# Shaping a minibinder against a SpoIIAA-like protein

A phenylalanine sits among leucines and positively charged side chains on a helical face of our target, a SpoIIAA-like protein from Maribacter. Against this face lies a 79-residue minibinder. Every structure and binding outcome here is computed from models of the two proteins together, rather than measured.

Target sequence: MKRIKELELLNQIREIREFDFGIFYFFKKGIIISEMNKGVLFRWEDASKVVTAAENIYGLEIPIIYIANRINNYYVVPSNWLKFYQNRHKMAFYGLVGQTTGSRASLLLERFFFKNSIIQFNDLDDAVLWAVEKSHLKTYPLSH

Starting binder: NFPREEAIKYRIKGKKVIFYADNKPEVTFKSEIKDGLLLVYDPVLDEPFALSFEPDGDGYALVLEDEGVKVYFFQYQPQ

This is the structural model for those sequences.
């Protein structure tokens, strides 16, 4: 599975944040791509650190385009999906790359709360192309 | 599939279902019970989705199921 460090867009990186739960790459134009560490139990408290970093880097006016590059198996605390749902307006577009067998129940919860808001890709290159396309939008409504 | 302690909790109150995280109410949806299912109306989408009921102690758990995978939402119990 392709890693972020293999992307041609590396010269577009504004900042890299390494957390104990994963590495987050903050690109120009509001594109964020993540690679979570193996076996992490990801919580809203972890996600809120990323949200804070994004707000510091991009401000509040640029639409955020997030790609989860799932190179490792990790889990989201089930009840915390409610907190992700409550804060969904902070992320305009959500792309997923890859699947893991251990995450089928987590994927079911993602579909339950986010339905058609999450776009799945088999290939990181396709997700990046999608994100670049979305980054050309001047504005988007913050809804729901 | 998830430990009960980490599961989403729920409470049905009239025509609404409340979902709980960490003993706090986080999300409320319009709901109704129809044909033995809980229909949950998400204001973001035009169509409801259905959860089934399964016995759990003296009450019921809600079940989200797709292609053989089940996720259980347990009744909220105040601490």
């Amino acid at each position: 599975m392709k890693r972020i460090k293999e992307l041609e867009l590396l010269n577009q990186i504004r900042e890299i944040r390494e957390f104990d739960f994963g590495i987050f790459y903050f690109f120009k134009k509001g594109i964020i791509i993540s690679e979570m560490n193996k076996g992490v139990l990801f919580r809203w408290e972890d996600a809120s650190k990323v949200v804070t970093a994004a707000e510091n880097i991009y401000g509040l006016e640029i639409p955020i385009i997030y790609i989860a590059n799932r190179i490792n198996n990790y889990y989201v605390v089930p009840s915390n999906w409610l907190k992700f749902y409550q804060n969904r307006h902070k992320m305009a577009f959500y792309g997923l790359v890859g699947q893991t067998t251990g995450s089928r129940a987590s994927l079911l919860l993602e579909r339950f709360f986010f339905k058609n808001s999450i776009i799945q890709f088999n290939d990181l290159d396709d997700a990046v192309l999608w994100a670049v396309e979305k980054s050309h939008l001047k504005t988007y409504p913050l809804s729901h | 599939n998830f430990p009960r302690e980490e599961a989403i909790k729920y409470r049905i109150k009239g025509k609404k279902v409340i979902f709980y995280a960490d003993n706090k109410p986080e999300v409320t949806f319009k709901s109704e019970i129809k044909d033995g299912l809980l229909l949950v109306y998400d204001p973001v989408l035009d169509e409801p989705f259905a959860l089934s009921f399964e016995p759990d102690g003296d009450g019921y758990a809600l079940v989200l199921e797709d292609e053989g995978v089940k996720v259980y939402f347990f009744q909220y119990q105040p601490q």

That phenylalanine is the target's Phe112. At the start, binder strands 5 to 7 cover it and its neighbors Leu108 and Leu109, while strands 2 and 3 meet the target's Leu82 and Tyr85. Each step changes the running best and is compared with it.

## Asp42Val

Is predicted binding better after Asp42Val, or not? Not better; it is about the same.

In a binder loop, Asp42 hydrogen-bonds to target Tyr85. Valine cannot, and rests against target Phe112 instead, perhaps an even trade. The starting design remains the running best.

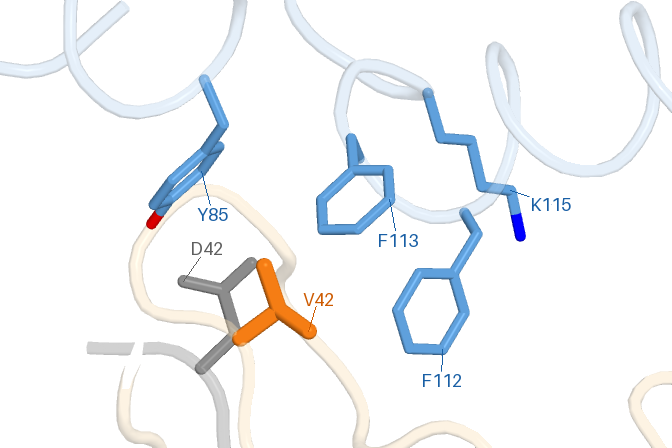
Asp42Val, with the old side chain gray, the new one orange, and target Tyr85, Phe112, Phe113 and Lys115 blue. Throughout, dashed lines are the polar contacts of just the one model drawn; the discussion ignores those that don't recur across predictions.

## Phe49Ser

Does Phe49Ser weaken or strengthen the binder's modelled grip? It strengthens it.

On strand 5, phenylalanine touches target Phe112 and Lys115, while serine touches only Phe112. Elsewhere, binder Phe19 reaches Phe112, and binder Glu26 gains a salt bridge to target Lys83 and a hydrogen bond to Gln86. The smaller side chain may let the surfaces settle together. Ser49 is carried forward.

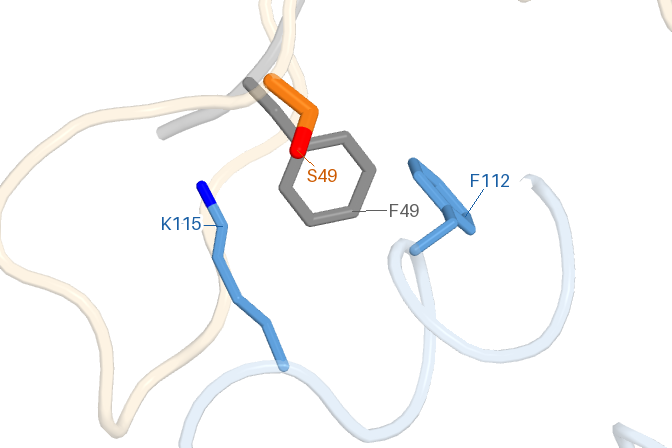
Phe49Ser beside target Phe112 and Lys115.

## Ser49Trp + Val71Met

Suppose Ser49Trp + Val71Met is introduced. What happens to binding? It is predicted to weaken greatly.

Ser49 lies against target Phe112, and Val71, on strand 7, against target Ala105, Leu108 and Leu109. The variant has no reliable placement on the target. Crowding by the larger side chains is plausible, but neither change can be blamed alone. Both are dropped.

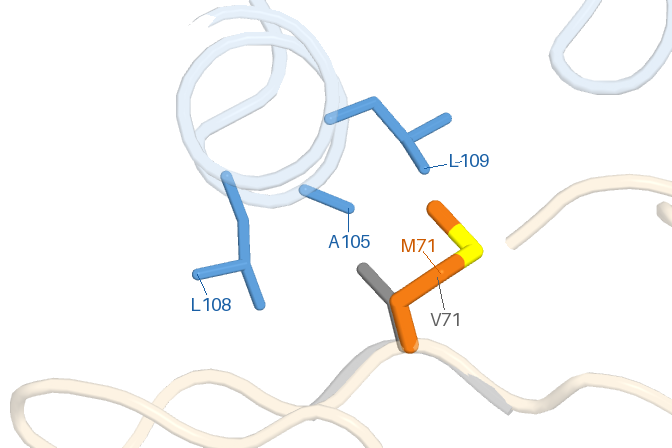
Val71Met with target Ala105, Leu108 and Leu109.

## Phe2Leu + Tyr60Trp

Would Phe2Leu + Tyr60Trp make this binder worse or better? Far worse, by prediction.

The binder's loop residue Phe2 covers target Pro78, Ala105 and Leu109, whereas Tyr60, on strand 6, has no lasting target contact. No convincing complex emerges for the variant. Losing the ring at position 2 may matter, or tryptophan may disturb the binder's fold. Neither is kept.

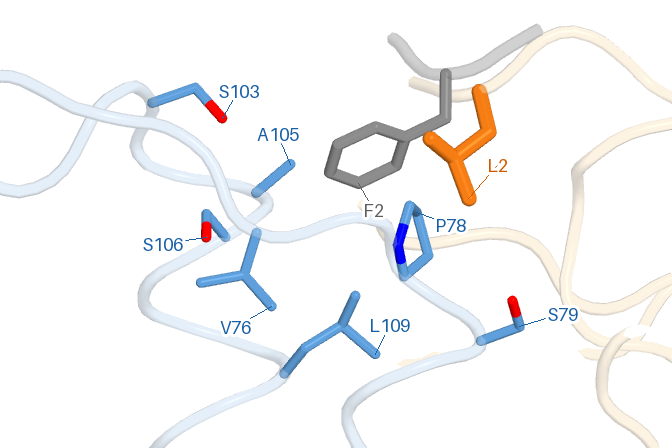
Phe2Leu, laid onto the earlier design's pose, near target Pro78, Ala105 and Leu109.

## Val44Asp + Leu45Gln

How does predicted binding shift, if at all, with Val44Asp + Leu45Gln? It shifts upward.

In this binder loop, Val44 has no consistent partner, but Asp44 forms a salt bridge with target Arg88. Leu45 leans on target Asn116, whereas Gln45 hydrogen-bonds to the target's Phe112 backbone and touches Lys115. Polar side chains seem to suit this charged area, though the two share the credit. Both join the running best.

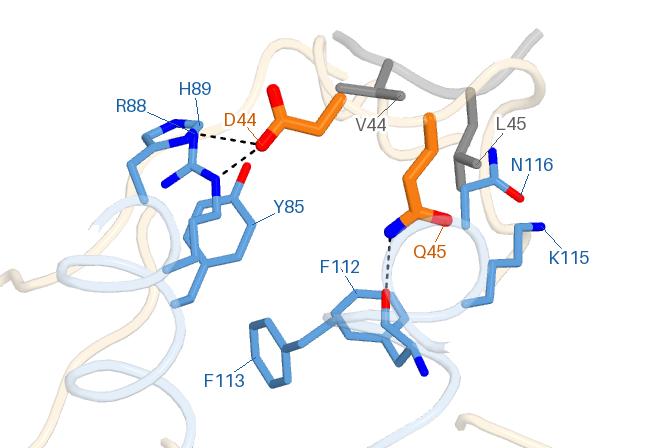
Val44Asp + Leu45Gln among target Arg88, Phe112, Lys115 and Asn116.

## Phe73Leu

Is binding better after Phe73Leu, or not? Not better; the prediction hardly moves.

Phe73, on strand 7, touches target Leu109, while leucine makes no persistent target contact. That touch apparently contributes little here. The running best keeps Phe73.

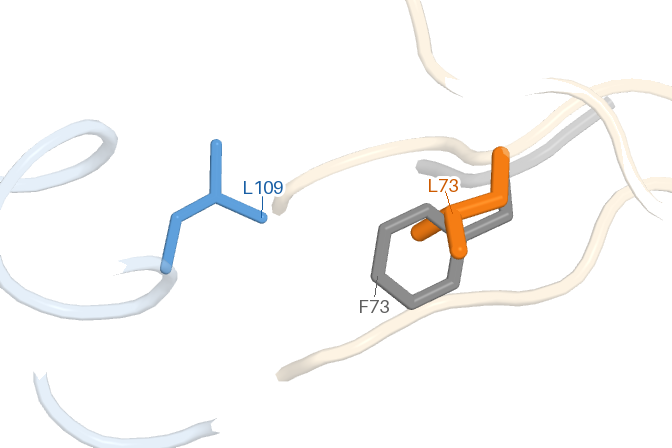
Phe73Leu beside target Leu109.

## Val71Tyr

Does Val71Tyr weaken or strengthen the grip? Neither, as the computed grip is essentially unchanged.

Tyrosine keeps valine's contact with target Leu109 but exchanges Ala105 and Leu108 for Pro78, and binder Val40 gains contact with target Phe112. There seems to be room for a ring, with no net benefit. Val71 stays.

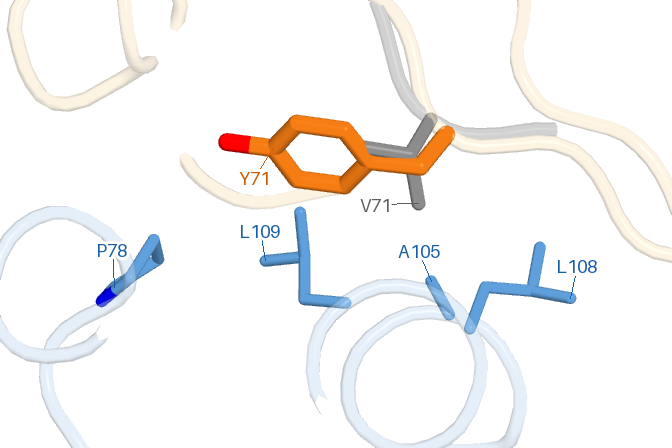
Val71Tyr with target Pro78, Ala105, Leu108 and Leu109.

## Phe19Arg

Suppose the binder receives Phe19Arg. What happens to its binding? It is expected to weaken sharply.

From strand 2, Phe19 touches both Leu82 and Phe112 of the target. With arginine, the binder cannot be placed with confidence, probably because a charge is costly to bury between oily side chains. Phe19 stays.

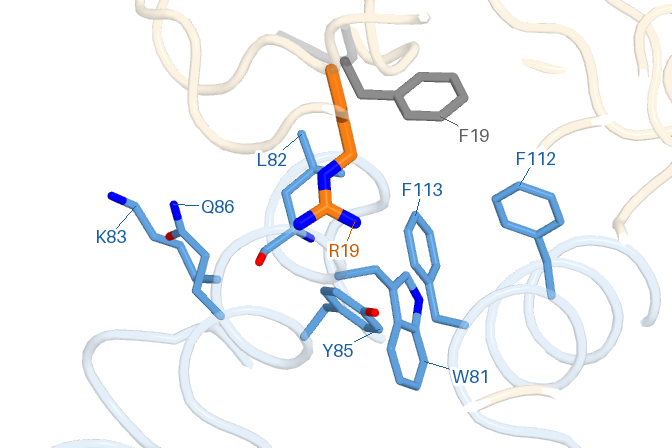
Phe19Arg, laid onto the earlier design's pose, near target Leu82, Tyr85, Phe112 and Phe113.

## Ile8Val + Phe19Glu

Would Ile8Val + Phe19Glu make predicted binding worse or better? Much worse.

The binder's loop residue Ile8 nestles among target Pro78, Ser79, Leu82 and Phe113. Valine shortens it, while glutamate puts a charge where Phe19 meets target Leu82 and Phe112. No dependable bound arrangement results. This fits position 19 rejecting either charge, although Ile8Val may contribute. Both are discarded.

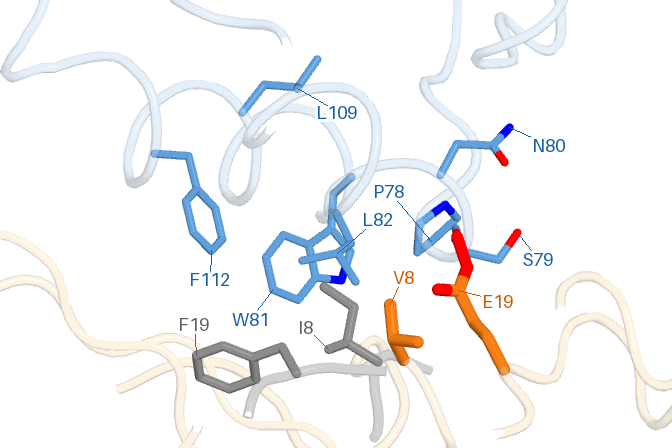
Ile8Val + Phe19Glu with target Pro78, Ser79, Leu82 and Phe112.

## Gln45Lys

Can you tell how binding shifts, if at all, with Gln45Lys? The prediction shifts downward.

Lysine keeps glutamine's hydrogen bond to the target's Phe112 backbone and adds one to the Arg111 backbone, but loses contact with Lys115. A positive charge may be unwelcome near target Arg111 and Lys115, despite the added bond. Gln45 remains.

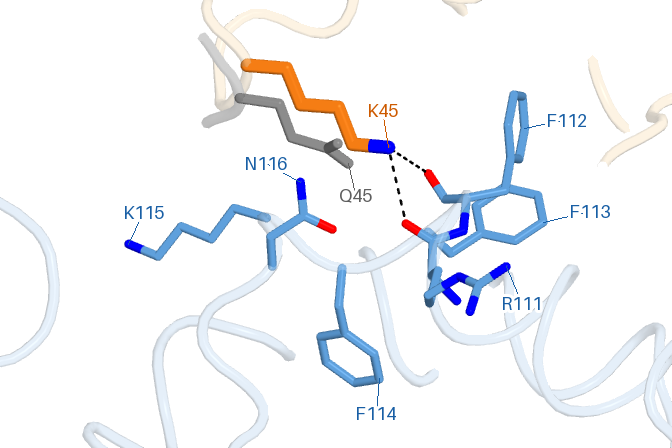
Gln45Lys beside target Arg111, Phe112 and Lys115.

## Phe73Val

Is modelled binding better after Phe73Val, or not? Not better; it is roughly level.

Like leucine, valine gives up the ring's contact with target Leu109 at no evident cost, suggesting that position 73 accepts smaller hydrophobic residues. The running best is unchanged.

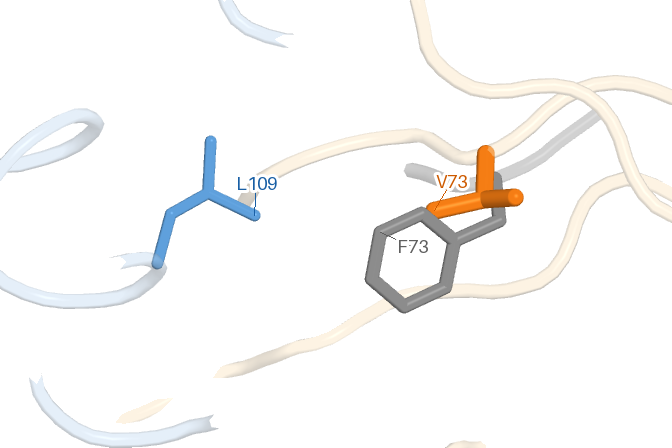
Phe73Val beside target Leu109.

## Asp42Asn + Gln45Ile

Would you say Asp42Asn + Gln45Ile weakens or strengthens the grip? Neither, according to the prediction.

Asn42 preserves aspartate's hydrogen bond and packing with target Tyr85 and adds a bond to the Phe113 backbone. Ile45 still touches target Lys115 but loses glutamine's bond to the Phe112 backbone. Gain and loss may cancel, and neither change is adopted.

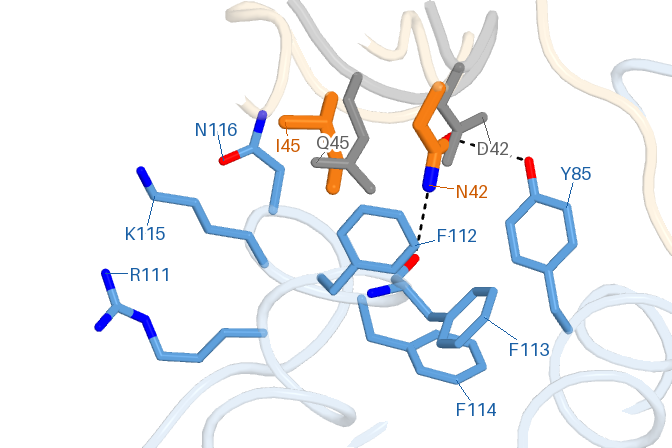
Asp42Asn + Gln45Ile with target Tyr85, Phe112, Phe113 and Lys115.

## Glu6Asp + Glu26Thr

Suppose Glu6Asp + Glu26Thr is introduced. What becomes of binding? It is predicted to improve.

Glu6, in a loop, only grazes target Pro78 and Ser79. Asp6 rests on target Val77 and forms backbone hydrogen bonds with Ser79. On strand 3, Thr26 keeps the contact with target Leu82 and the backbone bond to Gln86, but gives up glutamate's other Gln86 contacts and its salt bridge to Lys83. Binder Dummy-free loop residue Asp22 now pairs with that lysine. A closer fit around position 6 may explain the gain, but neither change is tested alone. Both are carried forward.

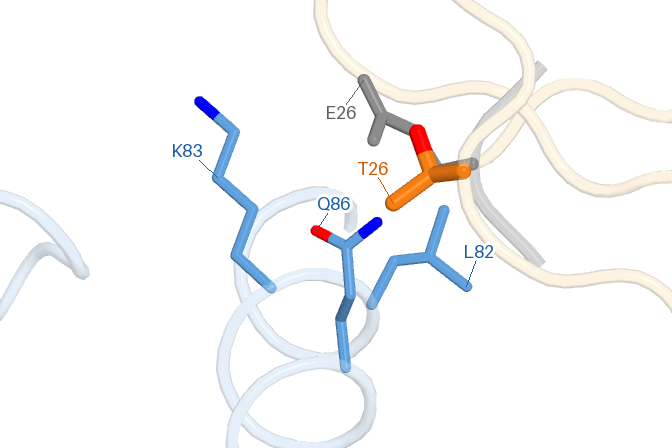
Glu26Thr with target Leu82, Lys83 and Gln86.

## Asp6His

Would Asp6His make this binder worse or better? Neither, in the computed comparison.

Histidine keeps the contact with target Val77 and the hydrogen bonds with Ser79. Those bonds rely on backbone atoms, which may explain why such different side chains serve alike. Asp6 stays.

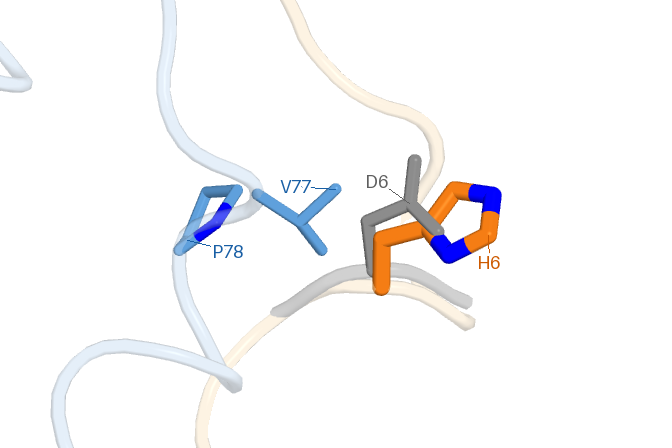
Asp6His beside target Val77 and Pro78.

## Leu64Trp

How does predicted binding shift, if at all, with Leu64Trp? It doesn't shift appreciably.

Leu64, on strand 6, meets target Leu108, Leu109 and Phe112. Tryptophan holds Leu108 and Phe112 and trades Leu109 for Arg111. Either hydrophobic side chain appears to cover this patch adequately, and Leu64 remains.

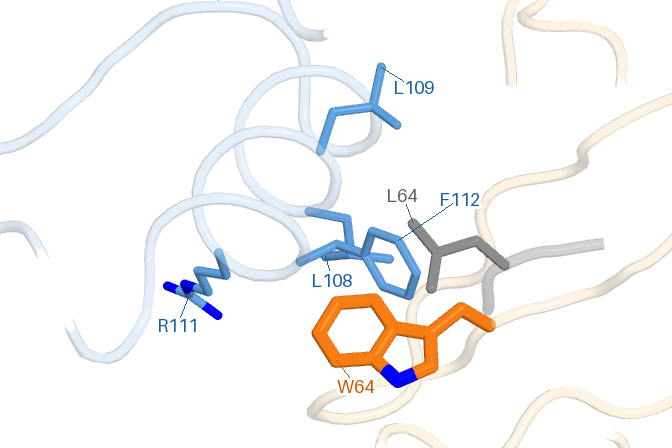
Leu64Trp against target Leu108, Leu109, Arg111 and Phe112.

## Leu64Gly + Phe73His

Is binding better after Leu64Gly + Phe73His, or not? It is not; the prediction is far worse.

In the running best, both residues touch target Leu109 and Phe112, and Leu64 also covers target Leu108. Glycine removes a side chain, histidine adds polarity, and the model finds no trustworthy fit. The earlier tolerance at position 73 casts suspicion on glycine, but histidine is untested alone. Both are dropped.

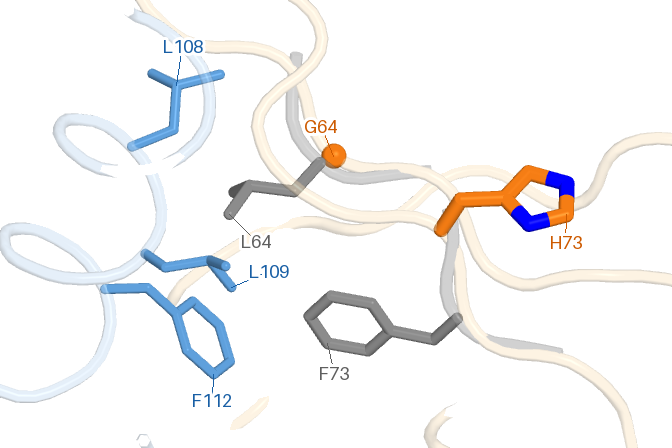
Leu64Gly + Phe73His, laid onto the earlier design's pose, with target Leu108, Leu109 and Phe112.

## Ile8Met + Val27Ser

Does Ile8Met + Val27Ser weaken or strengthen the modelled grip? It weakens it greatly.

Met8 keeps target Pro78, Ser79 and Leu82 but swaps Phe113 for Leu109. On strand 3, Ser27 retains valine's contact with target Tyr85 and loses Leu82. Binder Val69 and Phe73 also lose target Leu108 and Leu109, respectively. Looser hydrophobic packing is a likely cause, and either change could be responsible. Neither is kept.

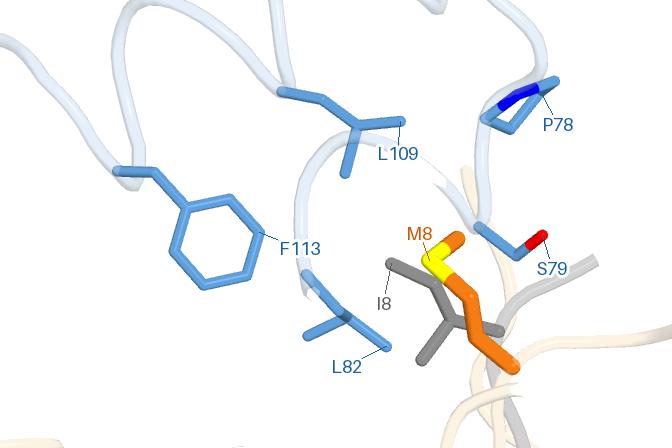
Ile8Met among target Pro78, Ser79, Leu82, Leu109 and Phe113.

## Asp44Thr

Suppose Asp44Thr goes into the binder. What happens to binding? It is expected to improve.

Threonine gives up the salt bridge with target Arg88 and lies against both Arg88 and Tyr85. Binder Gln45 now hydrogen-bonds to the target backbone at Phe113 and Asn116 instead of Phe112, and binder Asp46 gains a backbone hydrogen bond with Asn116. A better-seated loop seems to outweigh the lost charge pair. Thr44 is kept.

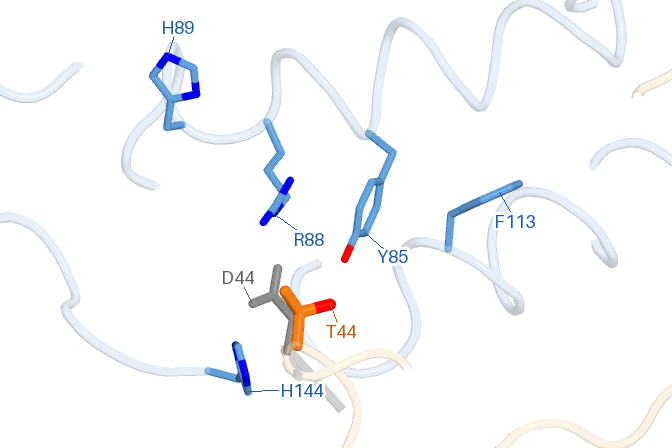
Asp44Thr with target Tyr85, Arg88, His89 and Phe113.

## What this target wants

The best design overall carries Glu6Asp + Glu26Thr + Val44Thr + Leu45Gln + Phe49Ser. It is predicted to bind far better than the start, with a confidently modelled interface.

Final binder: NFPREDAIKYRIKGKKVIFYADNKPTVTFKSEIKDGLLLVYDPTQDEPSALSFEPDGDGYALVLEDEGVKVYFFQYQPQ

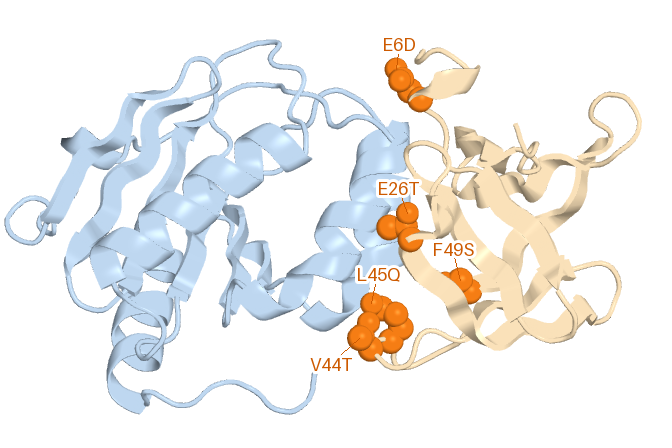
The final complex, with the target pale blue, the binder pale orange and side chains that differ from the start as orange spheres.

The predictions favor a hydrophobic center. Binder Ile8, Phe19 and Val27 gather around target Leu82, while binder Leu64, Val69 and Val71 cover the helix bearing target Leu108 and Phe112. There is latitude for tryptophan at binder position 64, tyrosine at 71, and leucine or valine at 73. At position 49, small serine is preferred to phenylalanine.

Around that center, the models favor close-fitting polar residues: threonine at 44 against target Tyr85 and Arg88, glutamine at 45 bonding to the target backbone, and aspartate or histidine at 6 beside target Ser79, accompanied by threonine at 26. Binder Asp22 and Asp66 pair with target Lys83 and Arg111, respectively.

The predictions argue against charge at binder position 19 and lysine at 45. On the evidence of paired changes, they also discourage enlarging 49 and 71 together, or stripping hydrophobic bulk from 2, 27 or 64.